The starting design is a 121-residue nanobody with no well-defined way of sitting on its target, a cupin type-2 domain-containing protein from Campylobacterales. Every structure and effect here is computed by modelling the interface, not measured.

Target: MEKIVWQNDVFNGVTIAKLFDGPHSKEIRINLEKGAQMKEHKAPGAIMVQVLSGKVDFSVGNENVILGALDMITLEPNVMHALTALENSIVRLSLSKNDDVSRVFRVLKS

Starting nanobody: QVQLVESGGGSVQAGGSLRLSCAASGYIYGIESMAWFRQAPGKGDERVAVINISDGSKNYADSVKGRFTISQDNAKNTVYLQMNSLKPEDTALYYCASIDFDSISGGFDNWGQGTQVTVSS

This is the structural model for those sequences.
Amino acid sequence: MEKIVWQNDVFNGVTIAKLFDGPHSKEIRINLEKGAQMKEHKAPGAIMVQVLSGKVDFSVGNENVILGALDMITLEPNVMHALTALENSIVRLSLSKNDDVSRVFRVLKS
Amino acid sequence: QVQLVESGGGSVQAGGSLRLSCAASGYIYGIESMAWFRQAPGKGDERVAVINISDGSKNYADSVKGRFTISQDNAKNTVYLQMNSLKPEDTALYYCASIDFDSISGGFDNWGQGTQVTVSS
């Protein structure tokens, strides 16, 4: 059992910390200073991006979505995206290491 | 893209010391870990030392424990390999590698070209 502490009130541009690297996911805290941007990029696996505090303008292609505290967006692998902090923000980035969901579904159907 | 440039290689007599440097550039957001590998003539690659950039934790191959020290300078995004008590068996091409923060492969994402270390008896 491992407690992950997400709170960090230091905001200076974009800062990133790996908080957990487990068998199913890699968990990363991103602190974004108000006005800071993570320019368009992609991740090699499926991701979940949750705003833990603050407000983020999240873009994919020609679409923008405003994410407030507790809001989450999910992306397939290799989808280009960008983030702009509208306020000082703490963001959880969860990267999936996949396969266990498929195993559970097989057991349920058998 | 992340680029890794090694320096500090050269020739030294057995018992001597060398300090290798690996400078990282071109990363957008950060590097999770950096490592030193070596490839000796007629042998496969050996992972010599690994450092986690965020917490400073370190791991070494048994063949170099007590003789080699990995360290970092976060202000310059550089890792070092201090090699003491060098042996002819340490002769190899030494190269660095890095893991991106968003990597899920379990392996190293970026590789340098290497710097030669030659230890004469």
């Amino acid at each position: 059992m491992e407690k992950i502490v997400w709170q960090n009130d230091v905001f200076n541009g974009v800062t990133i910390a790996k908080l957990f690297d487990g068998p199913h996911s890699k968990e990363i805290r991103i602190n974004l200073e108000k006005g800071a941007q993570m320019k368009e990029h992609k991740a090699p696996g499926a991701i979940m991006v949750q705003v833990l505090s603050g407000k983020v303008d999240f873009s994919v292609g020609n679409e923008n979505v405003i994410l407030g505290a507790l809001d989450m967006i999910t992306l397939e692998p290799n989808v280009m995206h960008a983030l702009t902090a509208l306020e000082n923000s703490i963001v959880r980035l969860s990267l999936s290491k996949n396969d266990d969901v498929s195993r559970v579904f097989r057991v349920l159907k058998s | 893209q992340v680029q890794l440039v090694e320096s500090g290689g050269g020739s030294v007599q057995a018992g001597g010391s060398l300090r290798l440097s690996c400078a990282a550039s071109g990363y957008i957001y950060g590097i999770e870990s950096m490592a030193w590998f070596r490839q000796a003539p007629g042998k496969g690659d050996e992972r010599v030392a690994v450092i986690n950039i965020s917490d400073g934790s370190k791991n070494y191959a048994d063949s170099v424990k007590g003789r080699f020290t990995i360290s970092q300078d976060n202000a310059k995004n550089t890792v070092y390999l201090q090699m003491n008590s060098l042996k002819p068996e340490d002769t190899a091409l030494y190269y660095c590698a890095s893991i991106d923060f968003d990597s899920i492969s379990g392996g190293f994402d970026n590789w340098g070209q290497g710097t030669q270390v030659t230890v004469s008896s």

Numbering runs sequentially along each chain, without an antibody scheme. Every swap is in the nanobody, and each mutant is built on and compared with the current lead, initially the starting design.

Problem: Would Y29D+E32D, at two CDR1 positions with no settled contacts, be predicted to mature affinity?

Solution: No, predicted affinity stays flat. The pose remains uncertain, and the starting design stays.

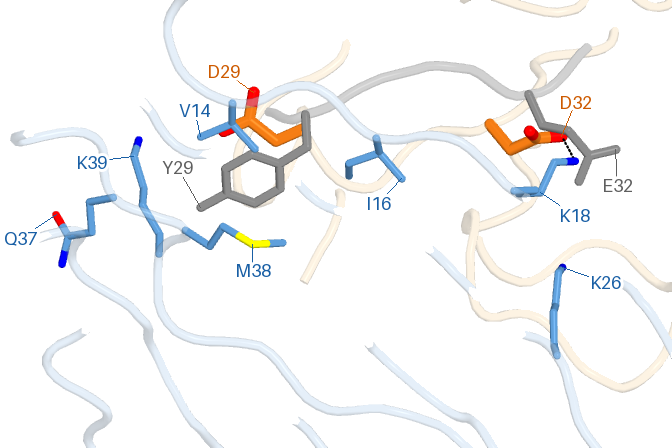
Y29D+E32D near target V14, K18 and M38, with old side chains gray, new ones orange and target residues blue. Each close-up shows one of several predicted models, with close polar atoms joined by dashes; the discussion ignores those that don't recur across predictions.

Problem: E32K+F101Y changes CDR1 and CDR3 residues that have no defined partners. Good idea or bad idea for binding?

Solution: Bad idea; predicted binding drops. Neither design has a reliable pose, so contacts cannot say why.

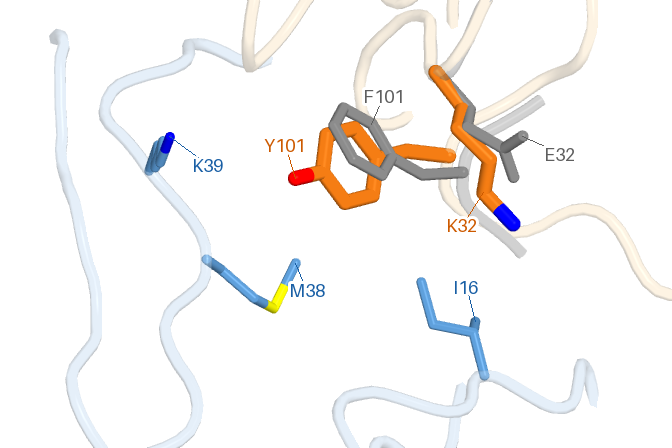
E32K+F101Y near target I16, M38 and K39, with the old binder laid onto the new pose.

Problem: True or false: G30F+I104L, in the still unplaced CDR1 and CDR3, strengthens binding.

Solution: True, modelled binding improves, and this becomes the current lead. A pose emerges, with binder F30 against target I16, I30, M38 and L93, and binder L104 against target P44, L95 and K97. Each loop plausibly gains a hydrophobic anchor, though the credit cannot be divided.

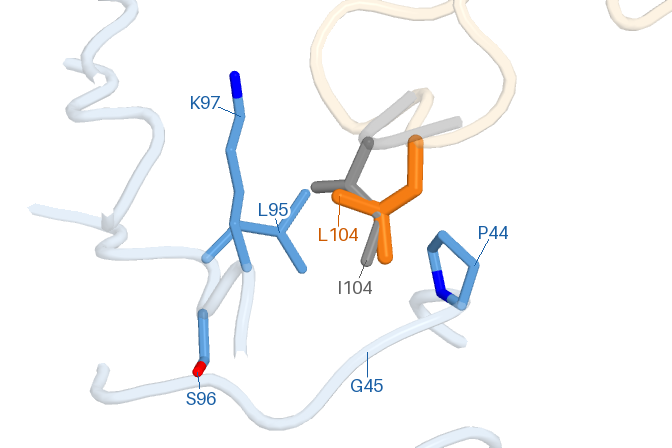
I104L beside target P44, L95 and K97.

Problem: Does F30T, replacing the ring that rests on target I16, I30, M38 and L93, leave binding intact?

Solution: No, it severely impairs predicted binding, and the pose becomes uncertain. Small, polar threonine probably suits this greasy patch poorly.

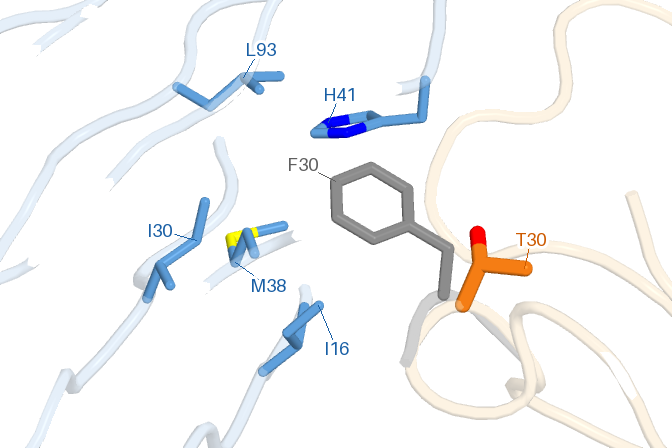
F30T beside target I16, I30, M38 and L93.

Problem: Binder Y27 in CDR1 lies against target M38, K39 and H41, hydrogen bonding to H41 and the K39 backbone. Does Y27Q reduce the hold?

Solution: No, the predicted hold becomes firmer, and the swap is kept. Glutamine hydrogen bonds to the backbone of target K39 and E40, while binder F30 gains contact with target H41. The slimmer side chain may leave F30 more room.

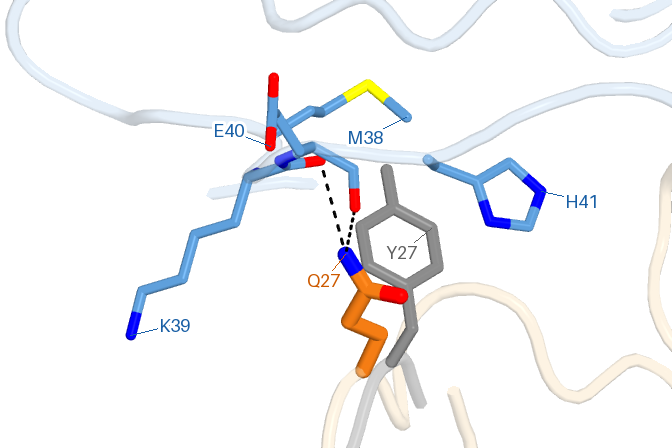
Y27Q beside target K39, E40 and H41.

Problem: Binder F30 touches target I16, M38 and H41, and binder L104 touches target P44, L95 and K97. Is the F30D+L104P mutant a stronger binder?

Solution: No, it is predicted to be much weaker, with no dependable pose. A charge on a hydrophobic patch and a backbone-restricting proline could each be responsible.

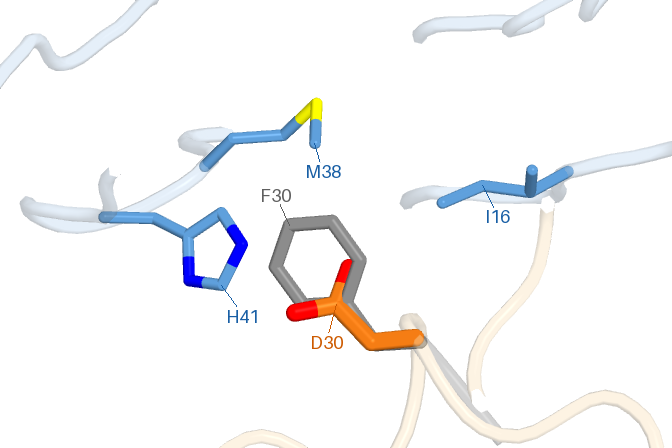
F30D near target I16, M38 and H41, with the mutant laid onto the earlier pose.

Problem: Binder Y29 in CDR1 contacts target V14 and M38 and hydrogen bonds to the K39 backbone, while binder L104 sits on target P44, L95 and K97. Would Y29H+L104Y mature affinity?

Solution: No, computed affinity erodes sharply, and the model cannot place the binder reliably. Either swap could be the cause.

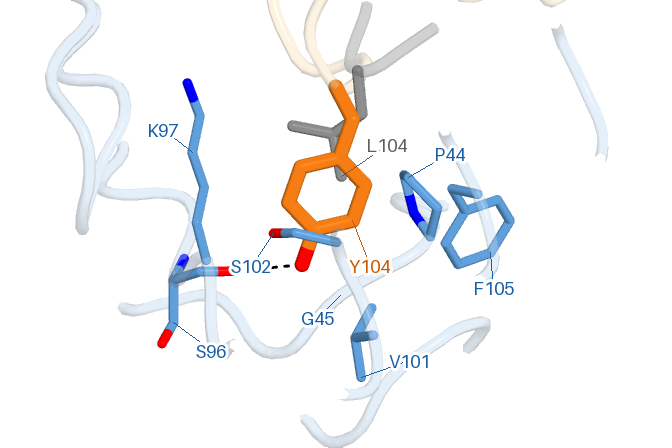
L104Y near target P44, G45 and K97.

Problem: F30A removes the ring touching target I16, M38 and H41. Good idea or bad?

Solution: Bad idea; expected binding drops. Alanine only grazes target I16, and a new salt bridge from binder E32 to target K26 does not compensate. Lost packing is the likely cost, though size isn't everything, since threonine did more damage in an earlier lead.

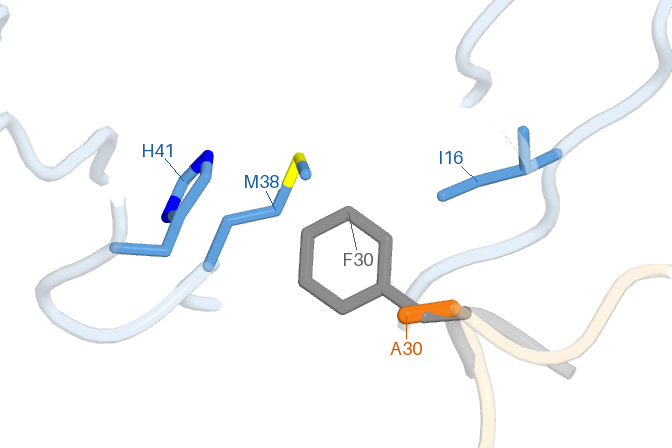
F30A beside target I16, M38 and H41.

Problem: True or false: L104Y alone, replacing the leucine against target P44, L95 and K97, strengthens binding.

Solution: False; predicted binding gets much weaker. Tyrosine touches target P44, G45 and L95 but loses K97, suggesting that the site prefers leucine's shape to a bulky ring. This swap could be enough to explain Y29H+L104Y.

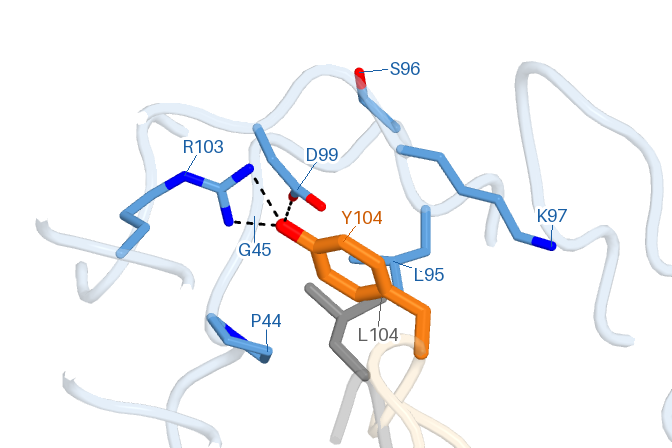
L104Y beside target P44, G45, L95 and K97.

Problem: Binder E32 forms a salt bridge with target K18, and binder L104 meets target P44, L95 and K97. Does E32Q+L104I leave binding intact?

Solution: No, modelled binding is badly impaired and no clear pose remains. Glutamine lacks the charge for a salt bridge, and isoleucine branches closer to the backbone than leucine. Either might matter.

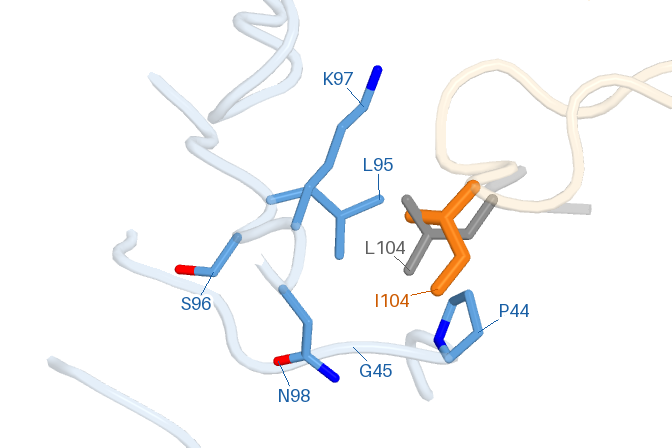
L104I near target P44, L95 and K97.

Problem: Binder F101 in CDR3 lies across target I16, A17 and K18. Does F101Y loosen the hold?

Solution: Yes, the predicted hold is reduced. Tyrosine keeps those contacts and hydrogen bonds to the target I16 backbone, while its own backbone bonds to target K26. The contacts don't explain the loss, though burying a hydroxyl may cost more than it returns.

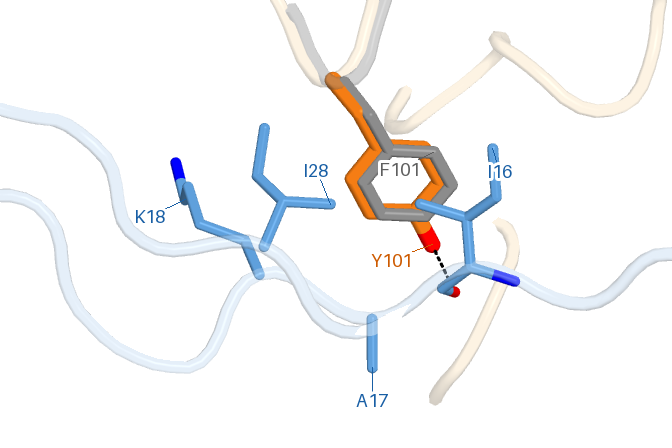
F101Y beside target I16, A17 and K18.

Problem: Binder Y29 and F30 together cover target V14, I16, M38 and H41, with Y29 bonded to the K39 backbone. Is Y29N+F30I a stronger binder?

Solution: No, it is computed to be far weaker, and its placement is uncertain. Removing both rings probably strips away much of CDR1's packing.

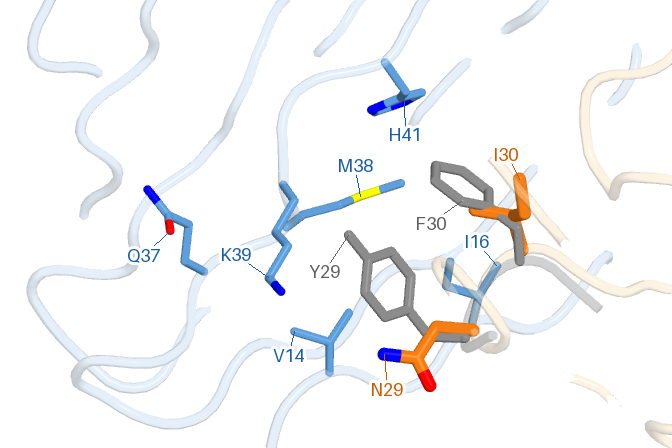
Y29N+F30I near target V14, I16, M38 and H41.

Problem: In CDR3, binder I99 has no lasting target contact, and D102 only brushes target K26, I28, K42, A43, P44 and L95. Would I99L+D102L mature affinity?

Solution: Yes, predicted affinity matures, and both swaps join the current lead. Binder L102 packs against target L93, while L99 still has no regular partner. Taking a charge out of largely nonpolar surroundings may help, but neither swap is tested alone.

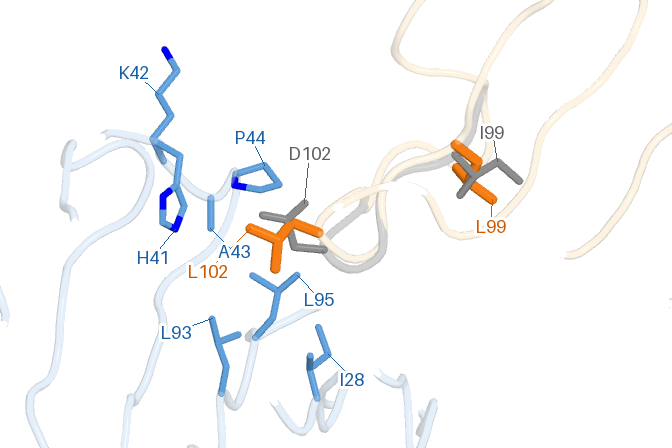
I99L+D102L with target I28, P44, L93 and L95.

Problem: Binder S103 in CDR3 hydrogen bonds through its backbone to target K26. Is S103L a good idea?

Solution: Bad idea; modelled binding drops. Leucine keeps that bond and reaches target P44, and binder E32 gains packing on target K18 and a salt bridge to K26. But binder L104 loses target P44 and binder L102 loses target L93, so the larger side chain seems to displace its neighbors.

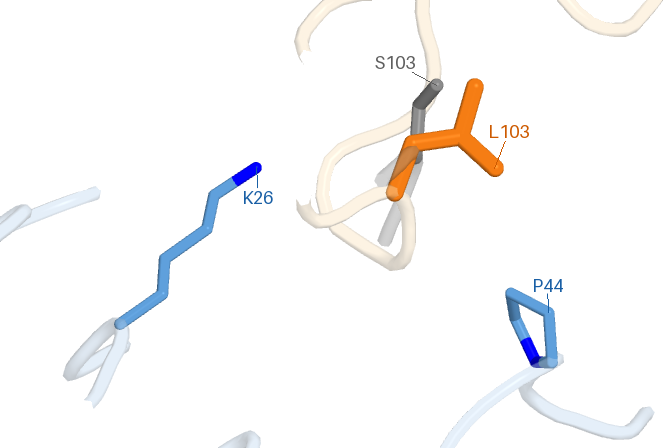
S103L beside target K26 and P44.

Problem: Binder F30 rests on target I16, M38 and H41, and the S103 backbone bonds to target K26. True or false: F30Y+S103Y strengthens binding.

Solution: False; predicted binding gets far weaker. Binder Y30 adds target I30, L93 and a hydrogen bond to H41, and binder Y103 reaches target P44. Despite other new contacts, binder Q27, L102 and L104 lose their links to target K39, L93 and P44, respectively. The CDR3 losses echo S103L and suggest crowding, though Y30 may contribute.

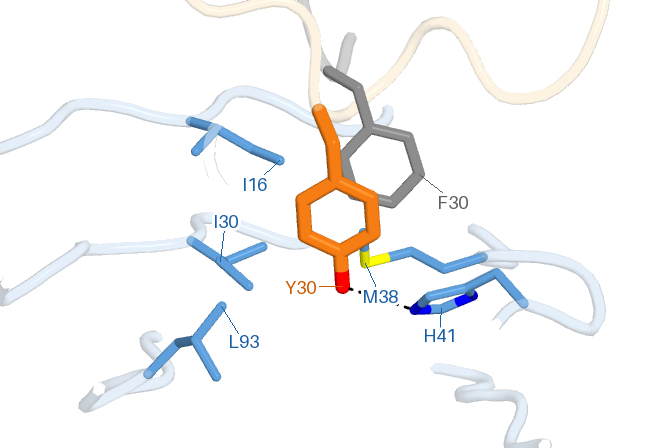
F30Y beside target I16, M38, H41 and L93.

Problem: Binder D100 in CDR3 skims target K26, while F101 covers target I16, A17 and K18 and makes a backbone bond to K26. Does D100E+F101L leave binding intact?

Solution: No, it impairs computed binding. Binder E100 remains peripheral and L101 loses target A17, although binder Y29 picks up target I16. Leucine may cover this strand less well than a flat ring, but the glutamate could share the blame.

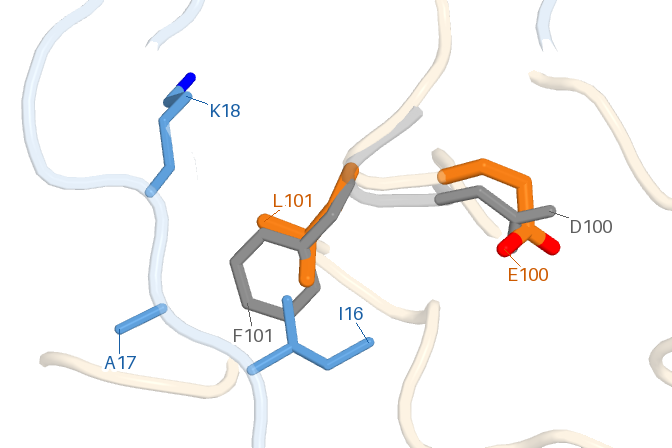
D100E+F101L near target I16, A17 and K18.

Problem: Binder E32 pairs with target K18, and binder L104 nestles against target P44, L95 and K97. Does E32D+L104F reduce the hold?

Solution: Yes, the expected hold is greatly reduced. The shorter aspartate loses the salt bridge, and phenylalanine adds target K26 to leucine's contacts. The pose shifts, separating binder Q27 from target K39 and binder L102 from target L93. Short reach and extra bulk are both plausible causes.

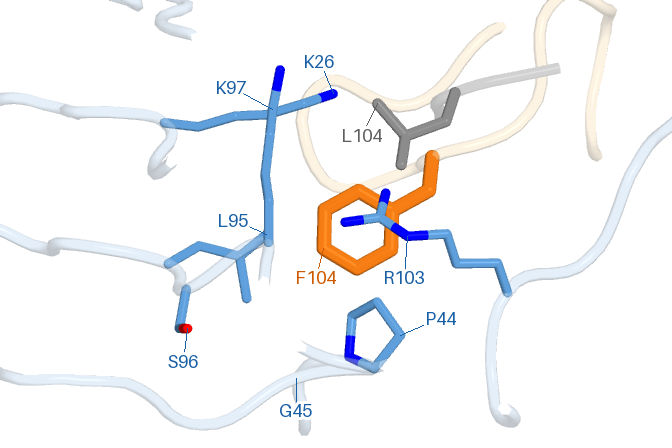
L104F near target K26, P44, L95 and K97, with the old binder laid onto the new pose.

Problem: Binder D100 makes only glancing contact with target K26. Is the D100S mutant a stronger binder?

Solution: Yes, it is predicted to be stronger and becomes the current lead. Serine also just skims target K26, and binder L102 loses its packing on target L93, so the contacts don't explain the gain.

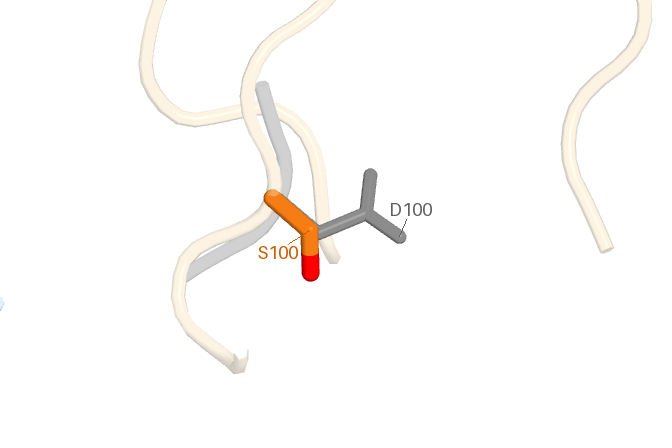
D100S, with no target residue close enough to be drawn.

Problem: Binder L102 lightly touches target K26, I28, H41, K42, P44, L93 and L95, and the S103 backbone bonds to target K26. Would L102T+S103Q mature affinity?

Solution: No, predicted affinity erodes. The backbone bond survives, but threonine no longer reaches target H41 or K42. Less hydrophobic bulk at 102 or more size at 103 could be responsible.

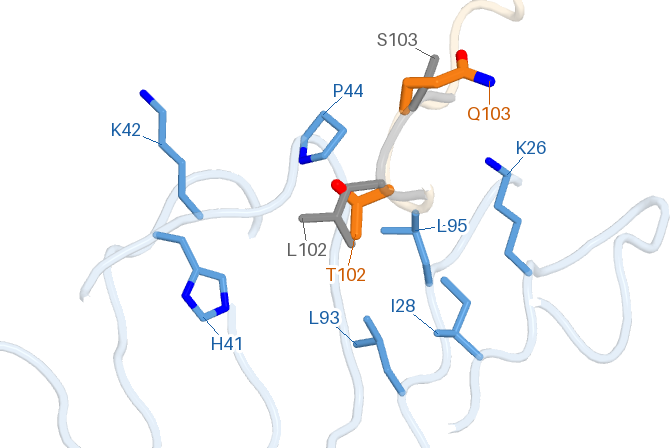
L102T+S103Q near target K26, H41, K42 and P44.

The best design carries Y27Q+G30F+I99L+D100S+D102L+I104L. It has a well-defined modelled interface and is predicted to bind far better than the start.

Final nanobody: QVQLVESGGGSVQAGGSLRLSCAASGQIYFIESMAWFRQAPGKGDERVAVINISDGSKNYADSVKGRFTISQDNAKNTVYLQMNSLKPEDTALYYCASLSFLSLSGGFDNWGQGTQVTVSS

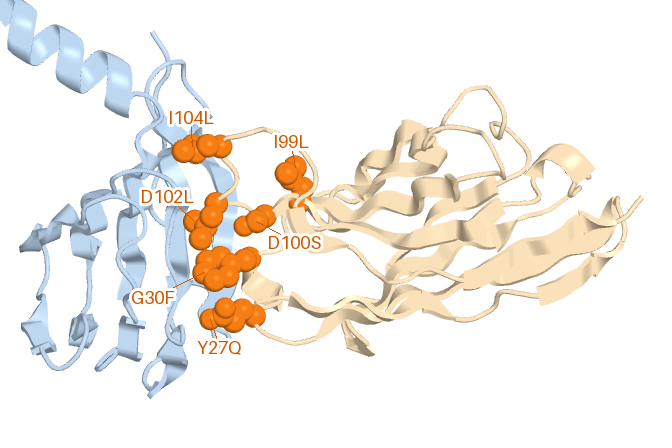
The final complex, target pale blue and binder pale orange, with side chains that differ from the start as orange spheres.

For this target, the predictions favor hydrophobic anchors in both CDR1 and CDR3. In CDR1, that means phenylalanine at 30 against target I16, M38 and H41. Beside it, Q27 and Y29 hydrogen bond to the target K39 backbone, Y29 also covers target V14, I16 and M38, and E32 reaches target K18. Positions 29 and 32 are never changed alone, so their requirements are less certain.

In CDR3, they favor phenylalanine at 101 over target I16, A17 and K18, a small serine at 103, and leucine at 104 against target P44, L95 and K97. The backbones of binder 101 and 103 bond to target K26. Neutral residues at 100 and, more tentatively, 102 do better than aspartate.

The predictions argue against small or polar replacements at binder position 30, a hydroxyl on the ring at 101, bulk at 103 and aromatic rings at 104. They favor preserving the fit of these anchors over adding contacts that disturb it.